The target is the flavin reductase (NADPH) isoform X2 of Neoptera, or possibly one domain of it: MNRIVIFGATGNTGLCALNSAVNKGPTTILSTGMKNIIDAMKMHSVEVVSVCLSAFLFYKPETVPNIFKDLNADHQRMFDLLKESQLKWIAVLPPHIADVPNSKYIVKYNESPGRAISKHDLGAFLIESLQQTEHYQKVCGIANTA

The starting design is a 63-residue minibinder: MKEIELKFKDGSIVKAEIDEDDDGIARIPIEKFMQNADEVIEVIKKELRKLGLEPQLVFIVDN

Predicted complex (target, then binder):
Amino acid sequence: MNRIVIFGATGNTGLCALNSAVNKGPTTILSTGMKNIIDAMKMHSVEVVSVCLSAFLFYKPETVPNIFKDLNADHQRMFDLLKESQLKWIAVLPPHIADVPNSKYIVKYNESPGRAISKHDLGAFLIESLQQTEHYQKVCGIANTA
Amino acid sequence: MKEIELKFKDGSIVKAEIDEDDDGIARIPIEKFMQNADEVIEVIKKELRKLGLEPQLVFIVDN
Repeated sequence: MNRIVIFGATGNTGLCALNSAVNKGPTTILSTGMKNIIDAMKMHSVEVVSVCLSAFLFYKPETVPNIFKDLNADHQRMFDLLKESQLKWIAVLPPHIADVPNSKYIVKYNESPGRAISKHDLGAFLIESLQQTEHYQKVCGIANTA
Repeated sequence: MKEIELKFKDGSIVKAEIDEDDDGIARIPIEKFMQNADEVIEVIKKELRKLGLEPQLVFIVDN
């Protein structure tokens, strides 16, 4: 029986912490945290992780707004560490996360399929993908359909 | 549903819920998880083994 999800909070609390980091220049806070988590996973034989990142990783770095460039660079370092880990990771890169009811959504590899995703659909996919081996070591764009 | 408690060395406490009939979600502040990853995973794995379960992780960084 495989279950139980442990994750860092991302809602308003996670956003507040990110806002503090965004305005302070170059940062490695997220990639350092990801490194610590990867090391702990390996030490305790935990192999599967789904990670919510950002659709900004699909953008050319020069097109990312200046206030997010340092944060996005740290996101890229996180993803590089994840790739190197050889873990069964699922990288989920949502666009705008909306506070709306769940709806129909699609997943596409290596590209963003749309402009918004319900926070409920995003949460469901992050959990469900843990048991869907076709998504292992895949970069998943996600969005609600119109 | 089972509730477990994580106590950190700074005195803070995080509670997590385990749904024995469905996938449970433990909500751990990102800062606590990143700073204490070994301790978090060790405690959660120990509690899950009491129930015959294996941990899987969801890590949410952006929002």

The site centres on two target strands, Arg3 to Gly8 and Val48 to Cys52, which pair through backbone hydrogen bonds with the binder's third and fourth strands. The binder's helices lie against a helical stretch of the target from Leu30 to His44, and its fourth strand also meets a hydrophobic patch formed by target Leu126, Ile127 and Leu130. Nothing here rests on measurement; all structures and outcomes are predicted.

## Trial 1: Ile30 to Val

Ile30, in the binder's first helix, rests against target Gly8. The binder with Val here is predicted to match the starting design, so Ile stays. Val still reaches Gly8 and adds target Ala9, while binder Lys45 loses its packing against target His44. The extra carbon of Ile appears to matter little.

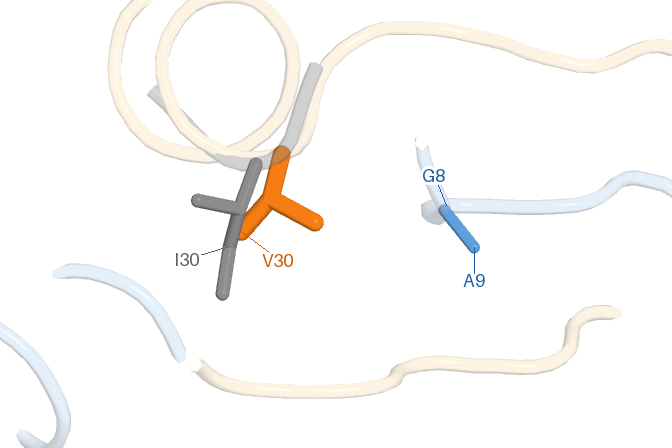
Ile30 to Val, with the old side chain in gray, the new one in orange, and target Gly8 and Ala9 in blue. Here and below, any dashes link polar atoms that lie close in one sampled model; a bond that most other predictions lack is treated as absent in the text.

## Trial 2: Asp62 to Val

Asp62, in the binder's fourth strand, only grazes target Thr10, Leu18 and Ile97. The sequence containing Val is predicted to bind more tightly and becomes the best design so far. The binder shifts, and Val62 forms a backbone hydrogen bond with target Gly8 and packs against Cys52. Binder Phe59 also gains contacts with target Met41, Val46 and Val48. A nonpolar residue that favors strands probably suits these hydrophobic surroundings better than a carboxylate.

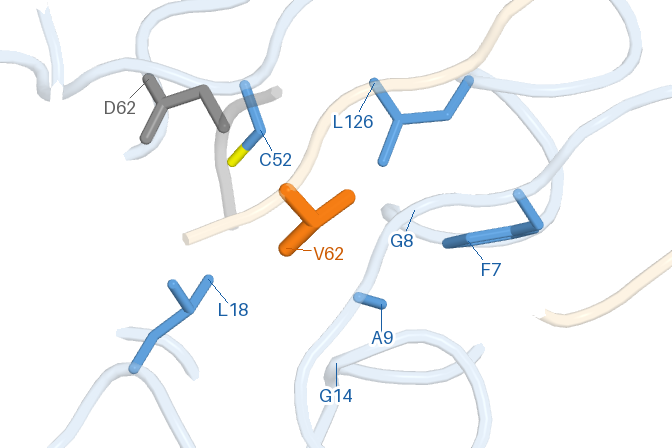
Asp62 to Val near target Gly8, Leu18 and Cys52, with the old binder overlaid on the new pose.

## Trial 3: Ile28 to Leu

Ile28, in the binder's third strand, pairs with the backbone of target Phe7 and Ala9. When Leu is introduced, the modelled complex is far weaker, and the mutation is dropped. The binder cannot be placed reliably, so there are no contacts to explain the loss.

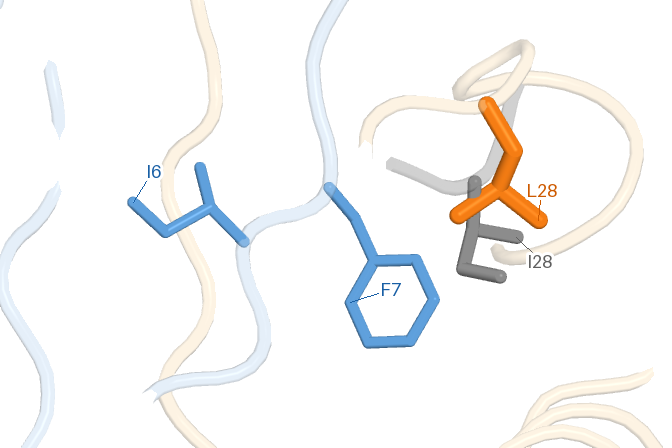
Ile28 to Leu beside target Ile6 and Phe7.

## Trial 4: Glu31 to Pro, Val58 to Ala and Phe59 to Leu

Glu31, in the binder's first helix, brushes target Thr10. In the fourth strand, Val58 packs against target Val5, Val48 and Leu130, and Phe59 sits among target Ile6, Ile37, Met41, Val46 and Val49. Both also pair with target strands.

Set against the best design so far, this variant is predicted to be a far weaker binder and is discarded. The pose moves, leaving Pro31 with no stable contact, Ala58 with only glancing ones and Leu59 with target Ile6 alone. Proline may disturb the helix and the smaller side chains may underfill the interface, but their effects cannot be separated.

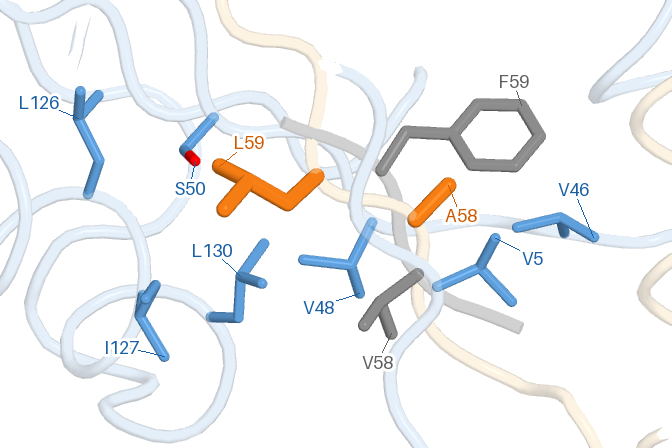
Phe59 to Leu and Val58 to Ala, with target Val5, Val46, Val48 and Leu130.

## Trial 5: Ile28 to Leu, Val58 to Ala and Phe59 to Leu

The same two fourth-strand mutations now accompany a change at binder Ile28, the partner of target Phe7 and Ala9. The binder with all three is predicted to underperform the best design so far and is not kept. Leu28 packs against target Phe7 but retains only the backbone bond to Ala9. Ala58 loses its pairing with target Ile4 and Ile6, and Leu59 no longer reaches target Ile37 or Val46. Reduced pairing and packing plausibly share the blame.

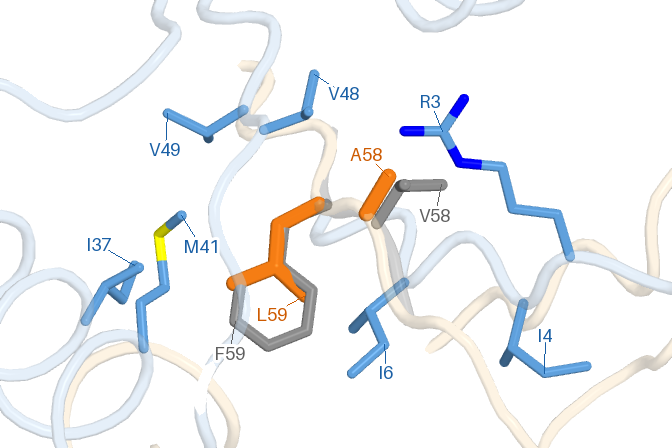
Phe59 to Leu and Val58 to Ala, with target Ile4, Ile6, Met41 and Val49.

## Trial 6: Met34 to Gln

Binder Met34, in the first helix, lies against target Leu30 and Gly33 and hydrogen bonds through its backbone to Asn36. The sequence containing Gln is expected to bind far more loosely, so Met stays. No dependable pose emerges, though a polar amide may be a poor substitute for Met against this nonpolar surface.

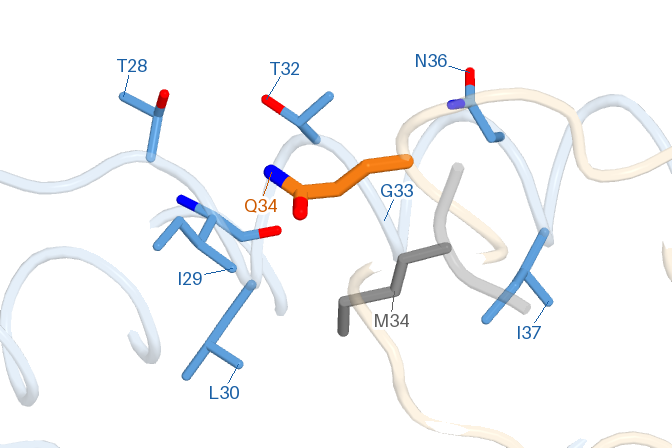
Met34 to Gln near target Leu30, Gly33, Asn36 and Ile37.

## Trial 7: Asp38 to Asn, Val58 to Ala and Asn63 to Ser

Asp38, in the binder's second helix, hydrogen bonds to target His44, and Val58 contacts target Val5, Val48 and Leu130. The binder's terminal Asn63 touches target Leu30 and hydrogen bonds to His75. When the three mutations are introduced, the predicted complex is tighter, and all are carried forward.

Asn38 keeps the His44 bond and adds packing against target Ala40. Ala58 retains its strand pairing and the Leu130 contact. Ser63 keeps its predecessor's partners, reaches target Met78 and hydrogen bonds to the backbone of Cys52. Binder Ile28 also gains contact with target Ile6. A better anchored terminus may help, but no single mutation can take the credit.

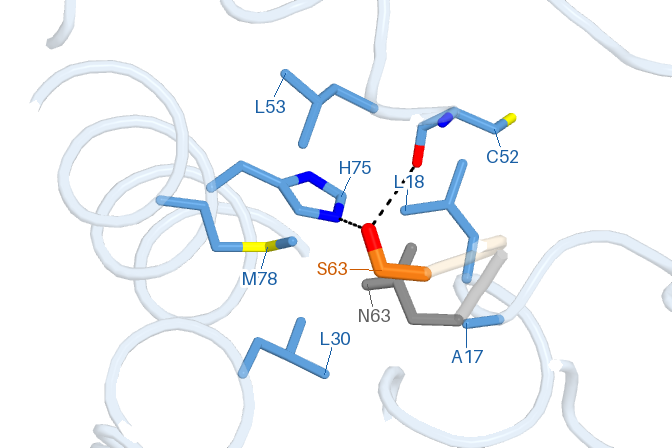
Asn63 to Ser among target Leu30, Cys52, His75 and Met78.

## Trial 8: Ile28 to Leu

In the updated binder, Ile28 packs against target Ile6 and pairs with Phe7 and Ala9. The Leu variant is computed to be about equivalent to the best design so far, which stays unchanged. Leu28 only skims target Phe7, Gly8 and Ala9. The contacts do not explain why a mutation so costly in trial 3 is tolerated here; its effect seems to depend on the surrounding sequence.

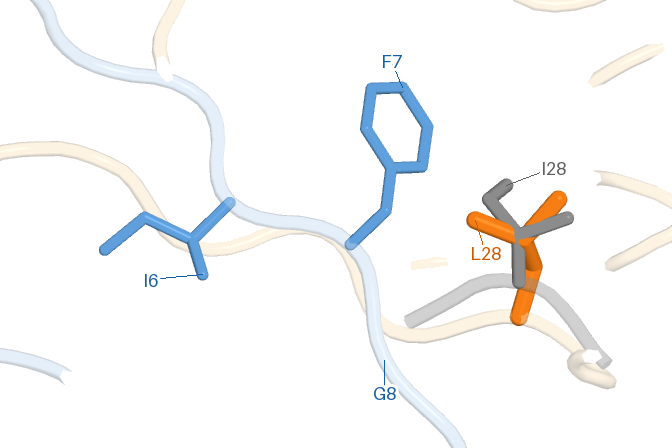
Ile28 to Leu alongside target Ile6, Phe7 and Gly8.

## Trial 9: Phe59 to Leu

Binder Phe59 occupies a pocket lined by target Ile6, Met41, Val46 and Val49. The binder with Leu is predicted to fall short of the best design so far, and Phe is retained. Leu59 touches only target Ile37 and Val49, and it keeps the backbone bond to Ser50 while losing the one to Val48. The larger aromatic ring probably fills the pocket better, consistent with both earlier variants containing Leu59.

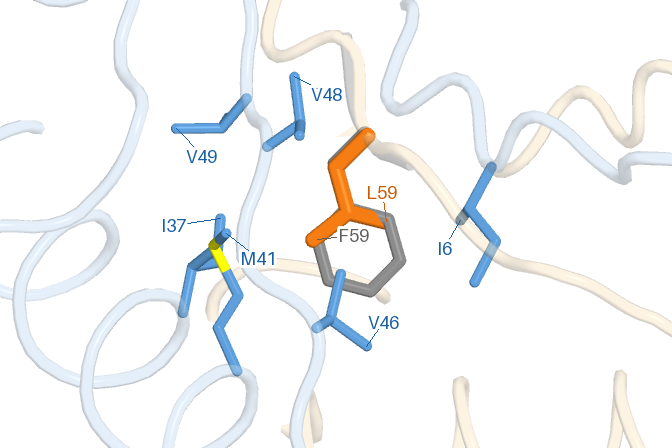
Phe59 to Leu among target Ile6, Ile37, Met41, Val46 and Val49.

## Trial 10: Gly24 to Ile

Gly24, in the binder's third strand, makes backbone hydrogen bonds with target Arg3 and Val5. The sequence containing Ile is predicted to bind much more loosely and is set aside. Both bonds disappear, leaving a faint contact with Val5. A bulky, branched side chain likely prevents the close approach or backbone geometry that glycine allows.

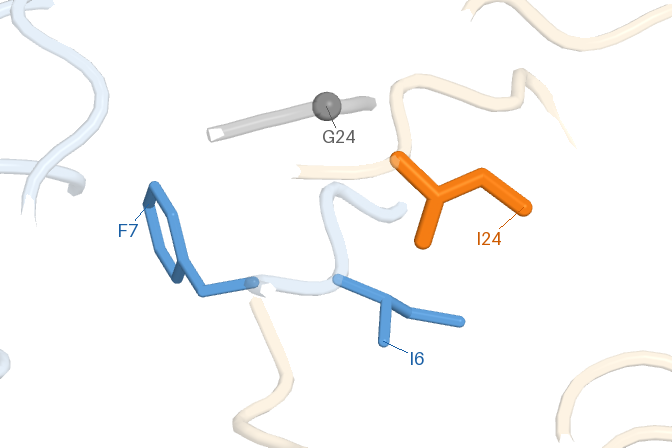
Gly24 to Ile with target Ile6 and Phe7, the old binder overlaid on the new pose.

## Trial 11: Ile44 to Leu, Val62 to Ala and Ser63 to Val

Ile44, in the binder's second helix, contacts target Ile6. Val62 packs against target Ala9 and Cys52, and Ser63 hydrogen bonds to target Cys52 and His75. When these mutations are introduced, the modelled complex is about as tight as before, and none is adopted.

Leu44 still meets Ile6, Ala62 makes a backbone bond with target Gly8, and Val63 gives up the serine's hydrogen bonds while packing against target Leu18 and Leu30. Gains may offset losses, which suggests that the terminus has more than one workable arrangement.

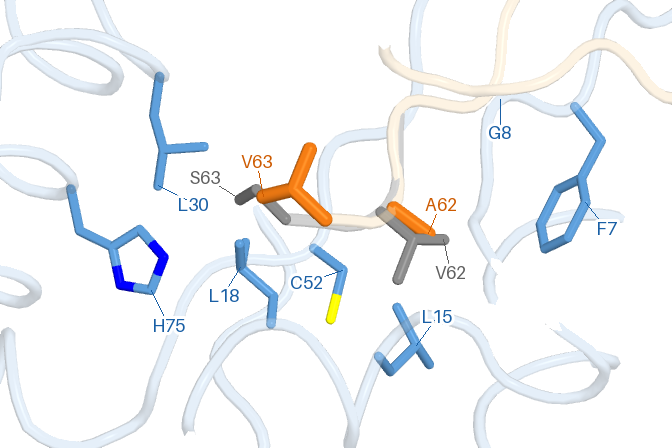
Ser63 to Val and Val62 to Ala near target Gly8, Leu18, Leu30, Cys52 and His75.

## Trial 12: Gln56 to Lys

Gln56, at the start of the binder's fourth strand, touches target Met1 and pairs with Ile4. Set against the best design so far, the Lys variant is predicted to be a far stronger binder and takes its place. Lys56 keeps both contacts and adds a backbone bond with target Asn2. Binder Asp22 now pairs with target Arg3, and the backbone of binder Glu54 bonds to Asn2. Lys56 forms no salt bridge with the target, so the gain probably comes from longer strand pairing at the target's N-terminus.

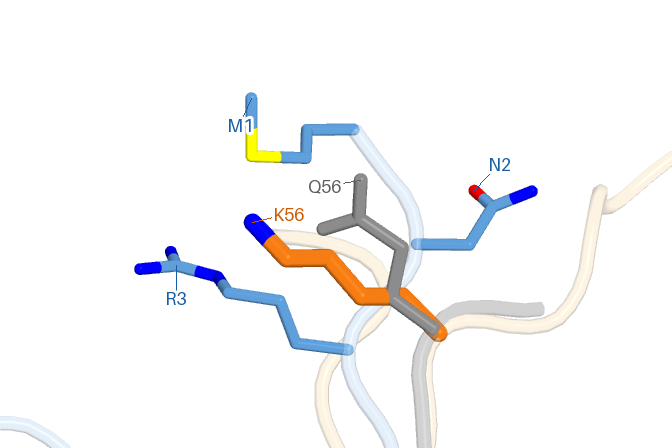
Gln56 to Lys beside target Met1, Asn2 and Arg3.

## Trial 13: Ile30 to Glu

Binder Ile30 now covers target Gly8 and Ala9. The binder with Glu is predicted to underperform the best design so far by a wide margin, so Ile remains. Glu30 keeps both contacts and even adds a backbone bond to Ala9, yet the bonds gained in trial 12 vanish. Since Val was tolerated earlier, charge at this nonpolar spot is a plausible cause, although the link to those distant losses is unclear.

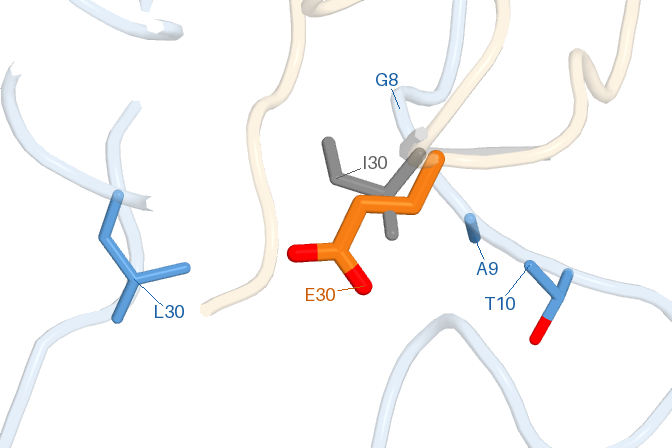
Ile30 to Glu near target Gly8, Ala9, Thr10 and Leu30.

## Trial 14: Ile60 to Pro

Ile60, in the binder's fourth strand, pairs with target Ile6 and Gly8 and packs against Val5, Phe7, Leu126, Ile127 and Leu130. The sequence containing Pro is expected to bind far more loosely and is discarded. The binder shifts, leaving Pro60 in marginal contact with target Cys52 and Leu126. Proline has no backbone NH and fits strands poorly, so it likely disrupts pairing and packing together.

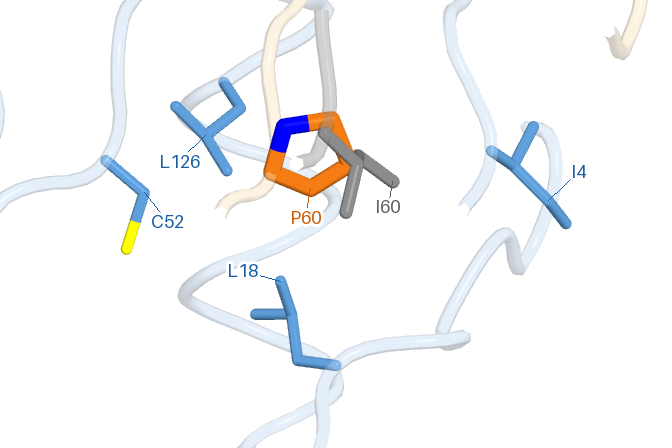
Ile60 to Pro with target Ile4, Leu18, Cys52 and Leu126, the old binder overlaid on the new pose.

## Trial 15: Asn38 to Tyr

Binder Asn38 rests against target Ala40 and hydrogen bonds to His44. When Tyr is introduced, the computed complex is much weaker, and Asn stays. Tyr38 lies against target Met43 and His44 without the hydrogen bond, and some contacts with the target's N-terminus are lost. Both Asp and Asn make that bond, suggesting that a short polar side chain fits here better than a large ring.

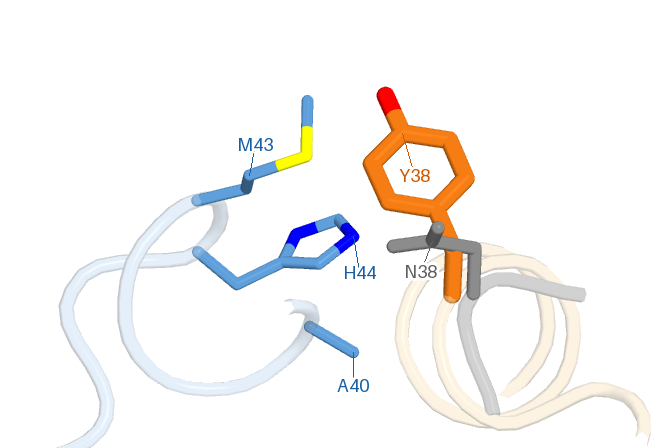
Asn38 to Tyr beside target Ala40, Met43 and His44.

## Trial 16: Ile41 to His

Ile41, in the binder's second helix, packs against target Ala40 and His44. Compared with the best design so far, the His variant is predicted to be a far weaker binder and is not kept. His41 retains both partners and adds target Met41, but binder Phe33, Asn38 and Glu54 lose contacts with target Ile6, Ala40 and Asn2, respectively. The polar ring may sit poorly between the helices and unsettle its neighbors.

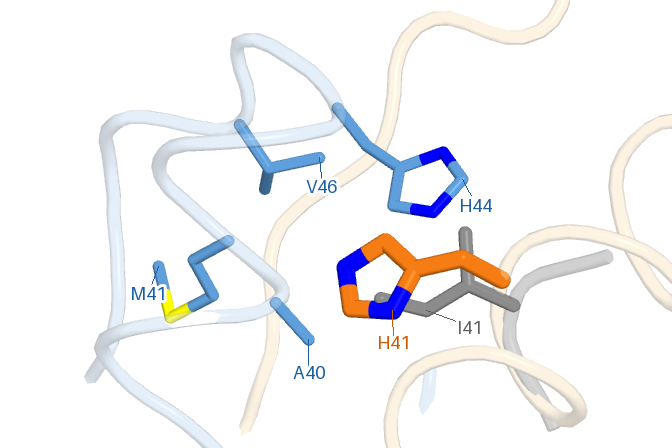
Ile41 to His among target Ala40, Met41, His44 and Val46.

## The final design and what the target favors

The best design overall comes from trial 12: MKEIELKFKDGSIVKAEIDEDDDGIARIPIEKFMQNANEVIEVIKKELRKLGLEPKLAFIVVS

It carries Asp38 to Asn, Gln56 to Lys, Val58 to Ala, Asp62 to Val and Asn63 to Ser. It is predicted to bind far better than the starting design, and its interface is modelled with confidence.

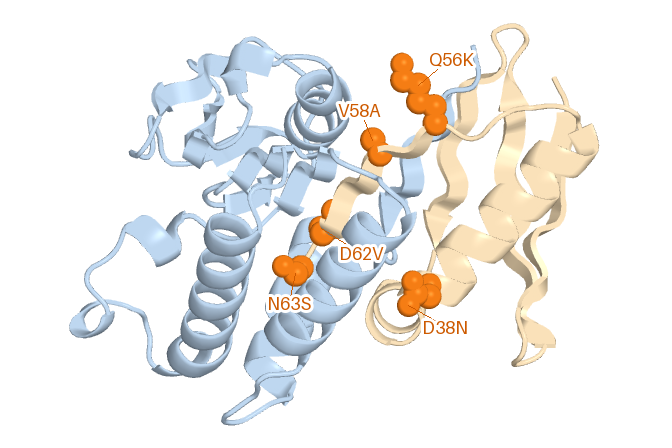
The final complex, with the target in pale blue, the binder in pale orange and the side chains that differ from the start as orange spheres.

The predictions favor a binder that pairs extensively with the target's backbone, from Asn2 to Ala9 and from Val48 to Cys52. Binder positions 22 to 28 and 56 to 63 carry this pairing. The clearest individual gains come from Lys56 and from nonpolar Val in place of Asp at 62, while Gly24 is worth preserving.

For packing, the predictions favor an aromatic Phe at binder position 59, Ile at 60 and 41, Met at 34, and Ile or Val at 30. Position 38 appears to suit a short polar residue that can hydrogen bond to target His44. Positions 44, 58 and 63 seem more permissive, though they change only in combinations, and Ile is safer than Leu at 28.

The models argue against bulk at binder position 24, proline within the pairing strand, a smaller side chain at 59, a large ring at 38, and polar or charged replacements at 30, 34 and 41.